Our target is an AP2/ERF domain-containing protein from Bradyrhizobium.

Target sequence: MKTDKAIWYVSFAMRNPDAGHHRFARQTRTFTTEQDAKAFARTLLVQTQDVSAGTINPHIPRRVIAPAAITAWAGDS

Starting nanobody, numbered sequentially along the chain: DVQLVESGGGLVHPGGSLRLSCAASGRTDRTAFMGWFRQAPGKDREFVAAIMRPADNPYYADSVQGRFTISRDNDKNSVYLQMNSLKPEDTAVYYCAASNRHEVDLTKSDFDYWGRGTQVTVSS

Every structure and outcome here comes from computer prediction, and none has been tested by experiment.

## Step 1: Positions 104 and 106

We begin in the binder's CDR3 with Val104→Thr and Leu106→Arg. Val104 makes a backbone hydrogen bond with target Val64, while Leu106 makes one with target Arg62 and packs against Val64.

This form of the binder is predicted to grip the target far less tightly, and no reliable pose emerges. Both mutations add polarity near a hydrophobic target residue, which may be costly. The starting design remains the running best.

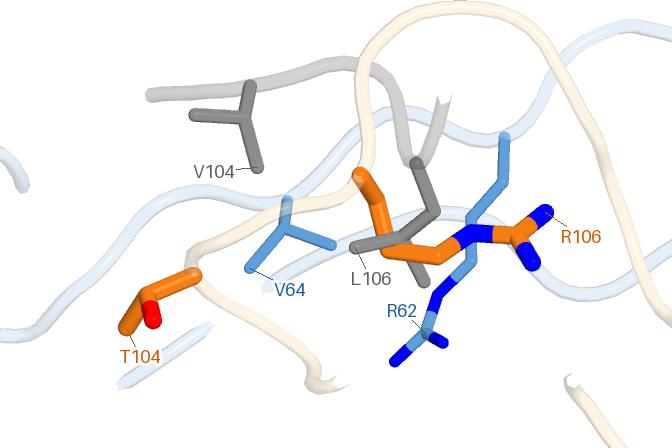
Val104→Thr and Leu106→Arg near target Arg62 and Val64, with old side chains gray, new ones orange and target residues blue. Each close-up shows one of several predicted models, with close polar atoms joined by dashes; a bond that most other predictions lack is treated as absent in the text.

## Step 2: Isoleucine and phenylalanine

Now we try Val104→Ile and Leu106→Phe, at the same residues that pair with the backbone of target Val64 and Arg62.

The mutations leave a much weaker predicted binder, with no dependable pose, and we discard them. Both side chains are still hydrophobic, so shape may matter here as well as polarity.

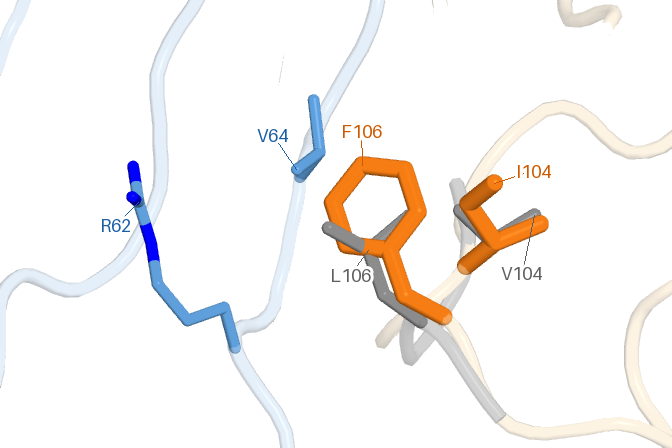
Val104→Ile and Leu106→Phe overlaid on the earlier pose, beside target Arg62 and Val64.

## Step 3: Positions 55 and 102

Next come Ala55→Phe in CDR2 and His102→Trp in CDR3. Ala55 only grazes target Asp50. His102 bonds through its backbone to target Ala66 and rests against Ala68.

With the running best as the baseline, predicted affinity falls sharply, and we drop the pair. The model cannot place the binder with confidence, perhaps because one of the larger rings lacks room.

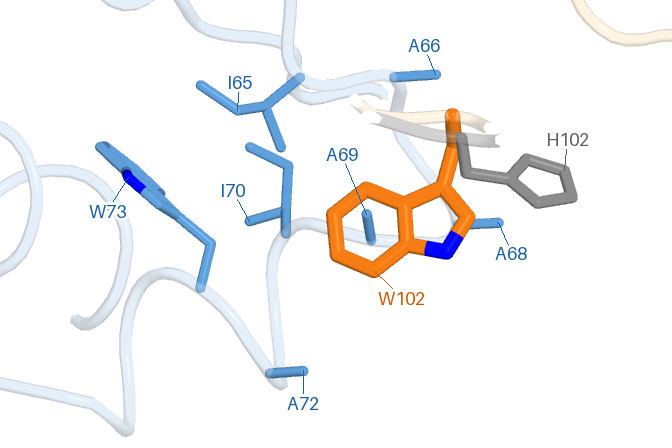
His102→Trp overlaid on the earlier pose, near target Ala66, Ala68 and Ala69.

## Step 4: Positions 59 and 106

Tyr59→Trp in CDR2 comes with Leu106→Tyr. Both original residues pack against target Val64, and Leu106 also bonds to the backbone of target Arg62.

Upon these mutations, the complex is expected to form far less readily, so neither stays. The pose is uncertain, but enlarging both neighbors of Val64 could crowd it.

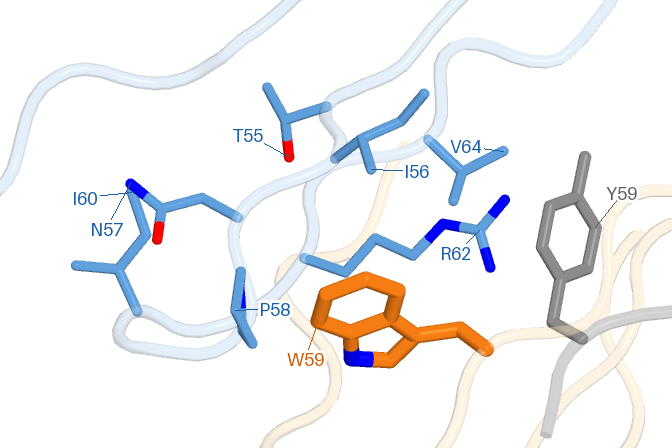
Tyr59→Trp with target Arg62, Val64 and nearby residues.

## Step 5: Positions 103 and 104

Consider Glu103→Leu with Val104→Ala. Glu103 forms a salt bridge with target Arg63 and packs against it and Ile65, while Val104 pairs with the backbone of target Val64.

This variant is modelled to hold the target much more loosely, without a settled pose, and is set aside. Leucine cannot make the salt bridge, and alanine favors an extended backbone less than valine does. Either could contribute.

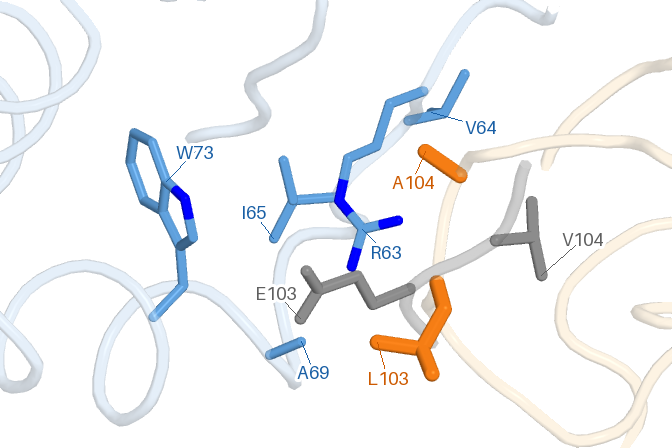
Glu103→Leu and Val104→Ala overlaid on the earlier pose, beside target Arg63, Val64 and Ile65.

## Step 6: Positions 33 and 105

We turn to Phe33→Tyr in CDR1, together with Asp105→Thr. Phe33 lies against target Val64 and Ala66. Asp105 touches target Pro61 and forms a salt bridge with Arg63.

The result is a far weaker binder in the prediction, and the running best stands. With no trustworthy pose, we can only suspect that the added hydroxyl suits the nonpolar patch poorly, or that threonine offers too little in place of the salt bridge.

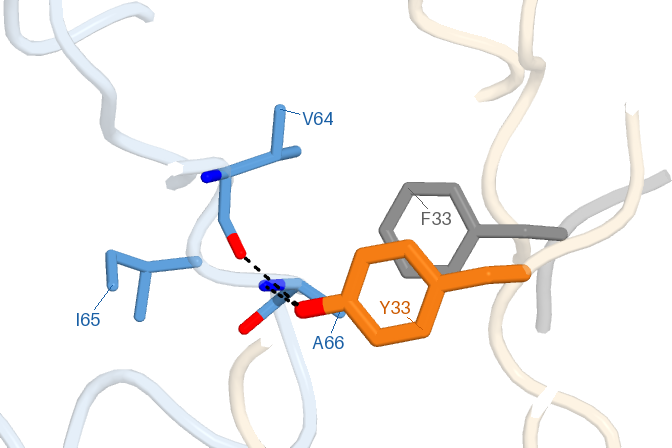
Phe33→Tyr beside target Val64, Ile65 and Ala66.

## Step 7: Positions 52 and 53

In CDR2, we make Met52→Glu and Arg53→Asp. Met52 packs against target Ala66 and Pro67, and Arg53 just brushes that proline.

Relative to the running best, computed affinity drops steeply, and we keep neither. No convincing pose appears. Alanine and proline offer nothing to compensate a buried negative charge, which is a plausible explanation.

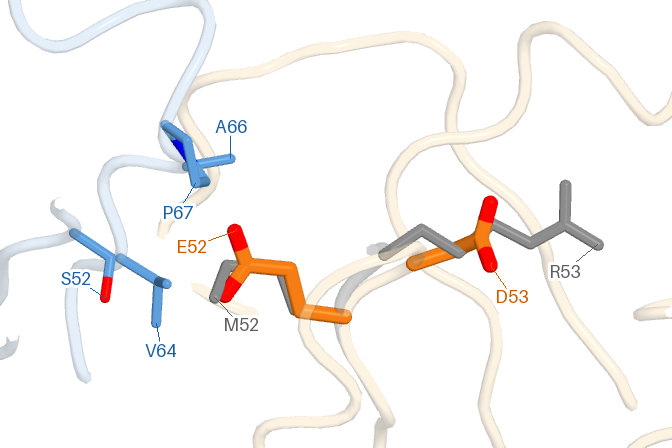
Met52→Glu and Arg53→Asp overlaid on the earlier pose, near target Ser52, Val64, Ala66 and Pro67.

## Step 8: Leucine and tyrosine

Here Glu103→Leu is paired with Asp105→Tyr. Both original acids form salt bridges with target Arg63, and they also touch target Ile65 and Pro61, respectively.

The complex is predicted to form much less readily, with no reliable arrangement, so we move on without them. Leaving Arg63 with neither acidic partner is a likely cause.

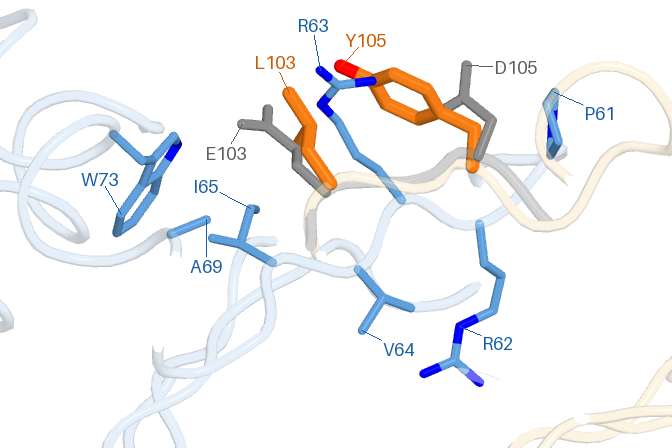
Glu103→Leu and Asp105→Tyr overlaid on the earlier pose, around target Pro61, Arg63 and Ile65.

## Step 9: Positions 53 and 104

Take Arg53→Asn and Val104→Pro. Arg53 has only a glancing contact with target Pro67, whereas Val104 hydrogen-bonds to the backbone of target Val64.

This form is expected to grip far less tightly and is not retained. Its pose is unresolved. Proline has no backbone NH and restricts the chain's shape, so it could disrupt the pairing, though we cannot exclude an effect at 53.

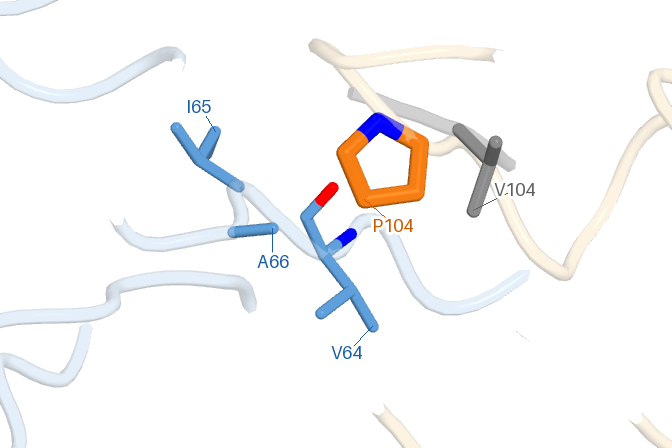
Val104→Pro overlaid on the earlier pose, beside target Val64, Ile65 and Ala66.

## Step 10: Aspartate and phenylalanine

Now we make Glu103→Asp and Asp105→Phe. Again, these are the acids that pair with target Arg63, with Glu103 also against target Ile65 and Asp105 against Pro61.

The mutations leave a far stronger predicted binder, which becomes the running best. Asp103 keeps the salt bridge and the Ile65 contact, while Phe105 packs against Pro61 and Arg63. One acid appears to be enough, freeing 105 to lay a flat ring on the proline and arginine. Step 8 also placed a ring there but kept no acid, which may explain the contrast. We cannot divide the credit between the two mutations.

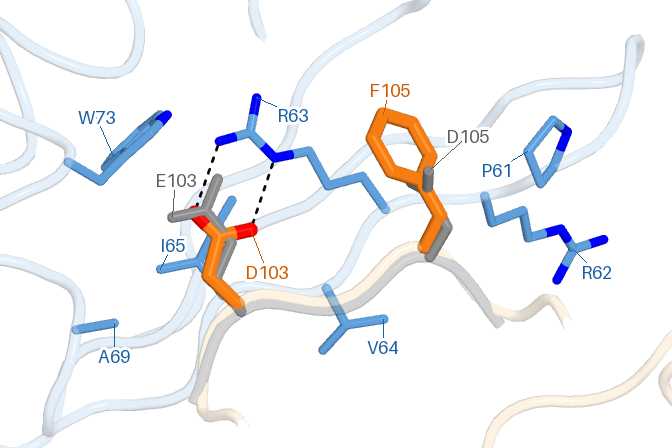
Glu103→Asp and Asp105→Phe around target Pro61, Arg63 and Ile65.

## Step 11: Positions 54 and 59

On that design, we try Pro54→Ile and Tyr59→Phe in CDR2. Pro54 has no consistent contact with the target, and Tyr59 packs against target Val64.

With the running best as the baseline, predicted affinity rises, and both mutations are carried forward. Ile54 now packs against target Pro67, which binder Met52 lets go, and Phe59 stays on Val64. Binder Asp56 also gains a salt bridge with target Arg26. Replacing proline may let the loop settle differently, although losing the tyrosine hydroxyl could help too.

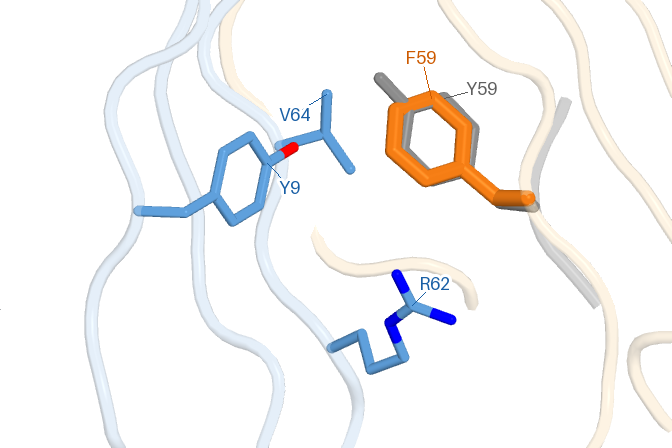
Tyr59→Phe near target Tyr9, Arg62 and Val64.

## Step 12: Positions 59 and 104

Next are Phe59→Arg and Val104→Thr. Both original residues meet target Val64, the first by packing and the second through its backbone.

Upon these mutations, the modelled complex forms far less readily, and the running best is unchanged. No firm pose is found. As in step 1, added polarity around Val64 may be unwelcome, but the two steps also share Thr104, which could itself be responsible.

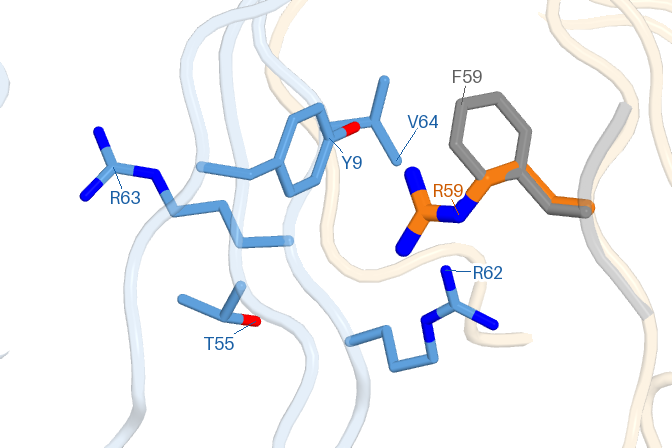
Phe59→Arg overlaid on the earlier pose, near target Tyr9, Arg62 and Val64.

## Step 13: A pair of amides

We introduce Val104→Asn and Phe105→Gln. Val104 bonds to the backbone of target Val64, and Phe105 covers target Pro61 and Arg63.

This version is predicted to hold on much less tightly, and we reject it. The model offers no credible pose. Glutamine probably replaces the ring's packing poorly, and asparagine is less suited than valine to strand-like pairing.

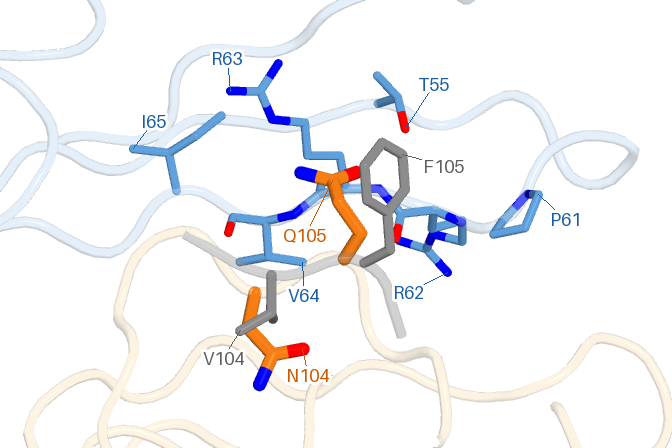
Val104→Asn and Phe105→Gln overlaid on the earlier pose, along target Pro61 to Ile65.

## Step 14: Positions 59 and 102

Phe59→Trp now accompanies His102→Met. Phe59 sits on target Val64, while His102 bonds to the backbone of target Ala66 and touches Ala68.

These leave a far weaker binder by prediction, lacking a clear pose, and are dropped. Trp59 also featured in step 4 and may be too large. Methionine could in principle keep the backbone bond, so the contacts do not explain its role.

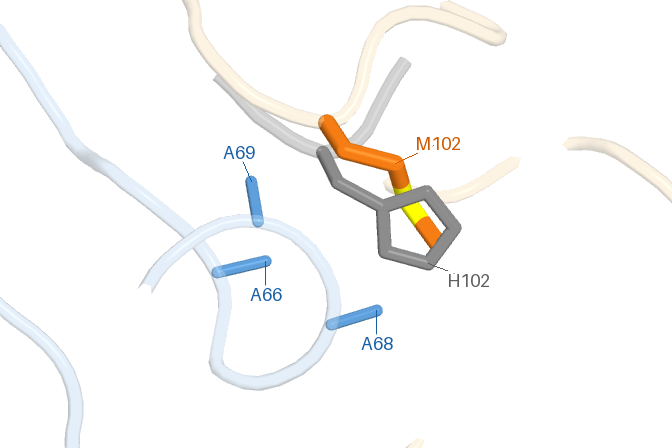
His102→Met beside target Ala66, Ala68 and Ala69.

## Step 15: A pair of tryptophans

Consider Ala55→Trp and Asp103→Trp. Ala55 now skims target Arg26, and Asp103 pairs with target Arg63 while touching Ile65.

Against the running best, expected affinity falls a long way, and neither is kept. There is no dependable pose. Removing the remaining acid beside Arg63 is a likely cost, and the added bulk may be another.

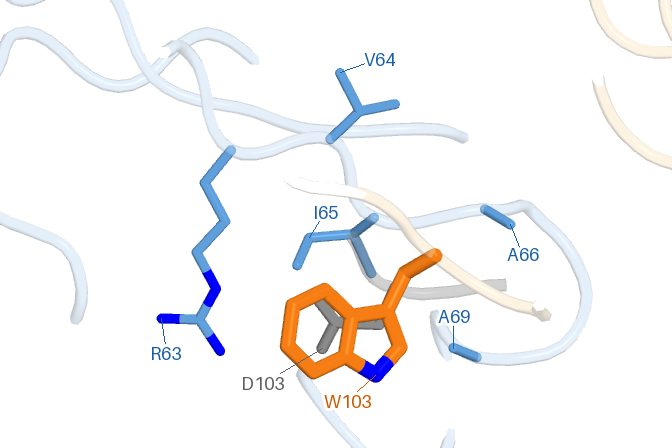
Asp103→Trp near target Arg63, Ile65 and Ala69.

## Step 16: Positions 105 and 106

We try Phe105→Leu and Leu106→Ile. Phe105 packs against target Pro61 and Arg63. Leu106 bonds to the backbone of target Arg62 and packs against Arg62 and Val64.

The complex is computed to form far less readily, so the running best holds. This time we have a pose to inspect. Ile106 preserves the leucine's contacts, and binder Met52 picks up target Ser52, but Leu105 touches Arg63 without reaching Pro61. That suggests the ring's breadth matters, though isoleucine's different branching may also cost something.

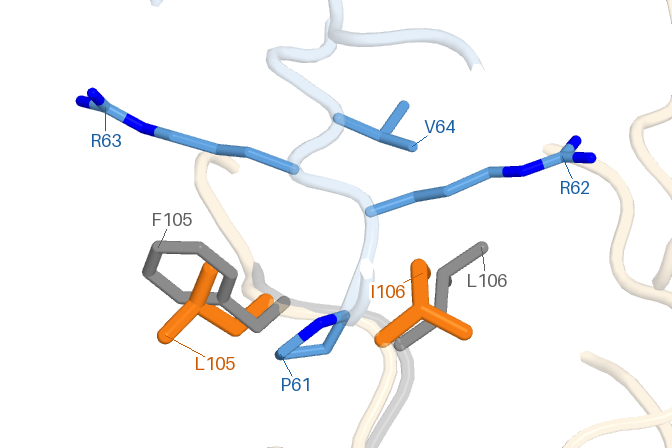
Phe105→Leu and Leu106→Ile along target Pro61, Arg62, Arg63 and Val64.

## Step 17: Positions 54 and 103

Here we make Ile54→Gly and Asp103→Thr. Ile54 rests on target Pro67, and Asp103 forms the salt bridge with target Arg63 and touches Ile65.

This form is predicted to grip the target far less tightly, with no reliable pose, and is discarded. Glycine has no side chain to pack and threonine has no charge, so both losses probably count.

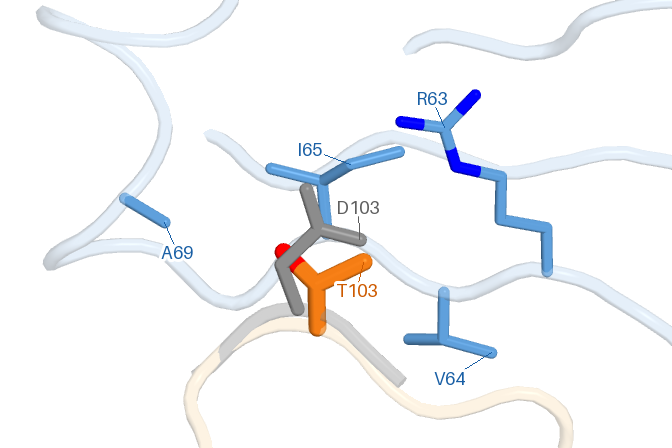
Asp103→Thr near target Arg63, Val64, Ile65 and Ala69.

## What this target wants

The overall best is the design from step 11, carrying Pro54→Ile, Tyr59→Phe, Glu103→Asp and Asp105→Phe. It is predicted to bind far better than the starting nanobody, although its modelled interface is only moderately confident.

Final sequence: DVQLVESGGGLVHPGGSLRLSCAASGRTDRTAFMGWFRQAPGKDREFVAAIMRIADNPFYADSVQGRFTISRDNDKNSVYLQMNSLKPEDTAVYYCAASNRHDVFLTKSDFDYWGRGTQVTVSS

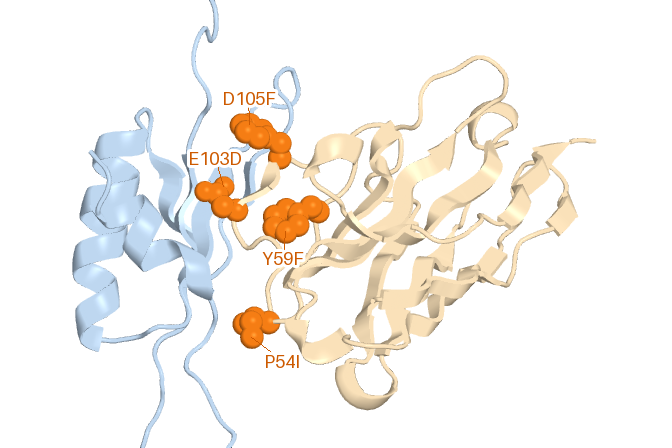
The whole final complex, with the target pale blue, the binder pale orange and side chains that differ from the start as orange spheres.

The predictions favor a CDR3 that runs along the target's backbone, with binder His102, Val104 and Leu106 bonded to target Ala66, Val64 and Arg62. Every variant that alters one of these binder residues fares much worse, even with conservative replacements. Between them, the preferred combination is a short acid at 103 for target Arg63 and phenylalanine at 105 across target Pro61 and Arg63.

Around that core, the predictions favor nonpolar packing, with binder Phe33, Met52 and Phe59 on target Val64 and binder Ile54 on target Pro67. Binder Asp56 supplies the polar edge, pairing with target Arg26 and hydrogen-bonding to Ser11 and Ser52.

They argue against losing the acid at binder position 103, putting charge on the target's Val64 to Pro67 patch, or adding large rings at binder positions 55, 102 and 106 or tryptophan at 59. Since every step changes two residues, these preferences are inferences from pairs.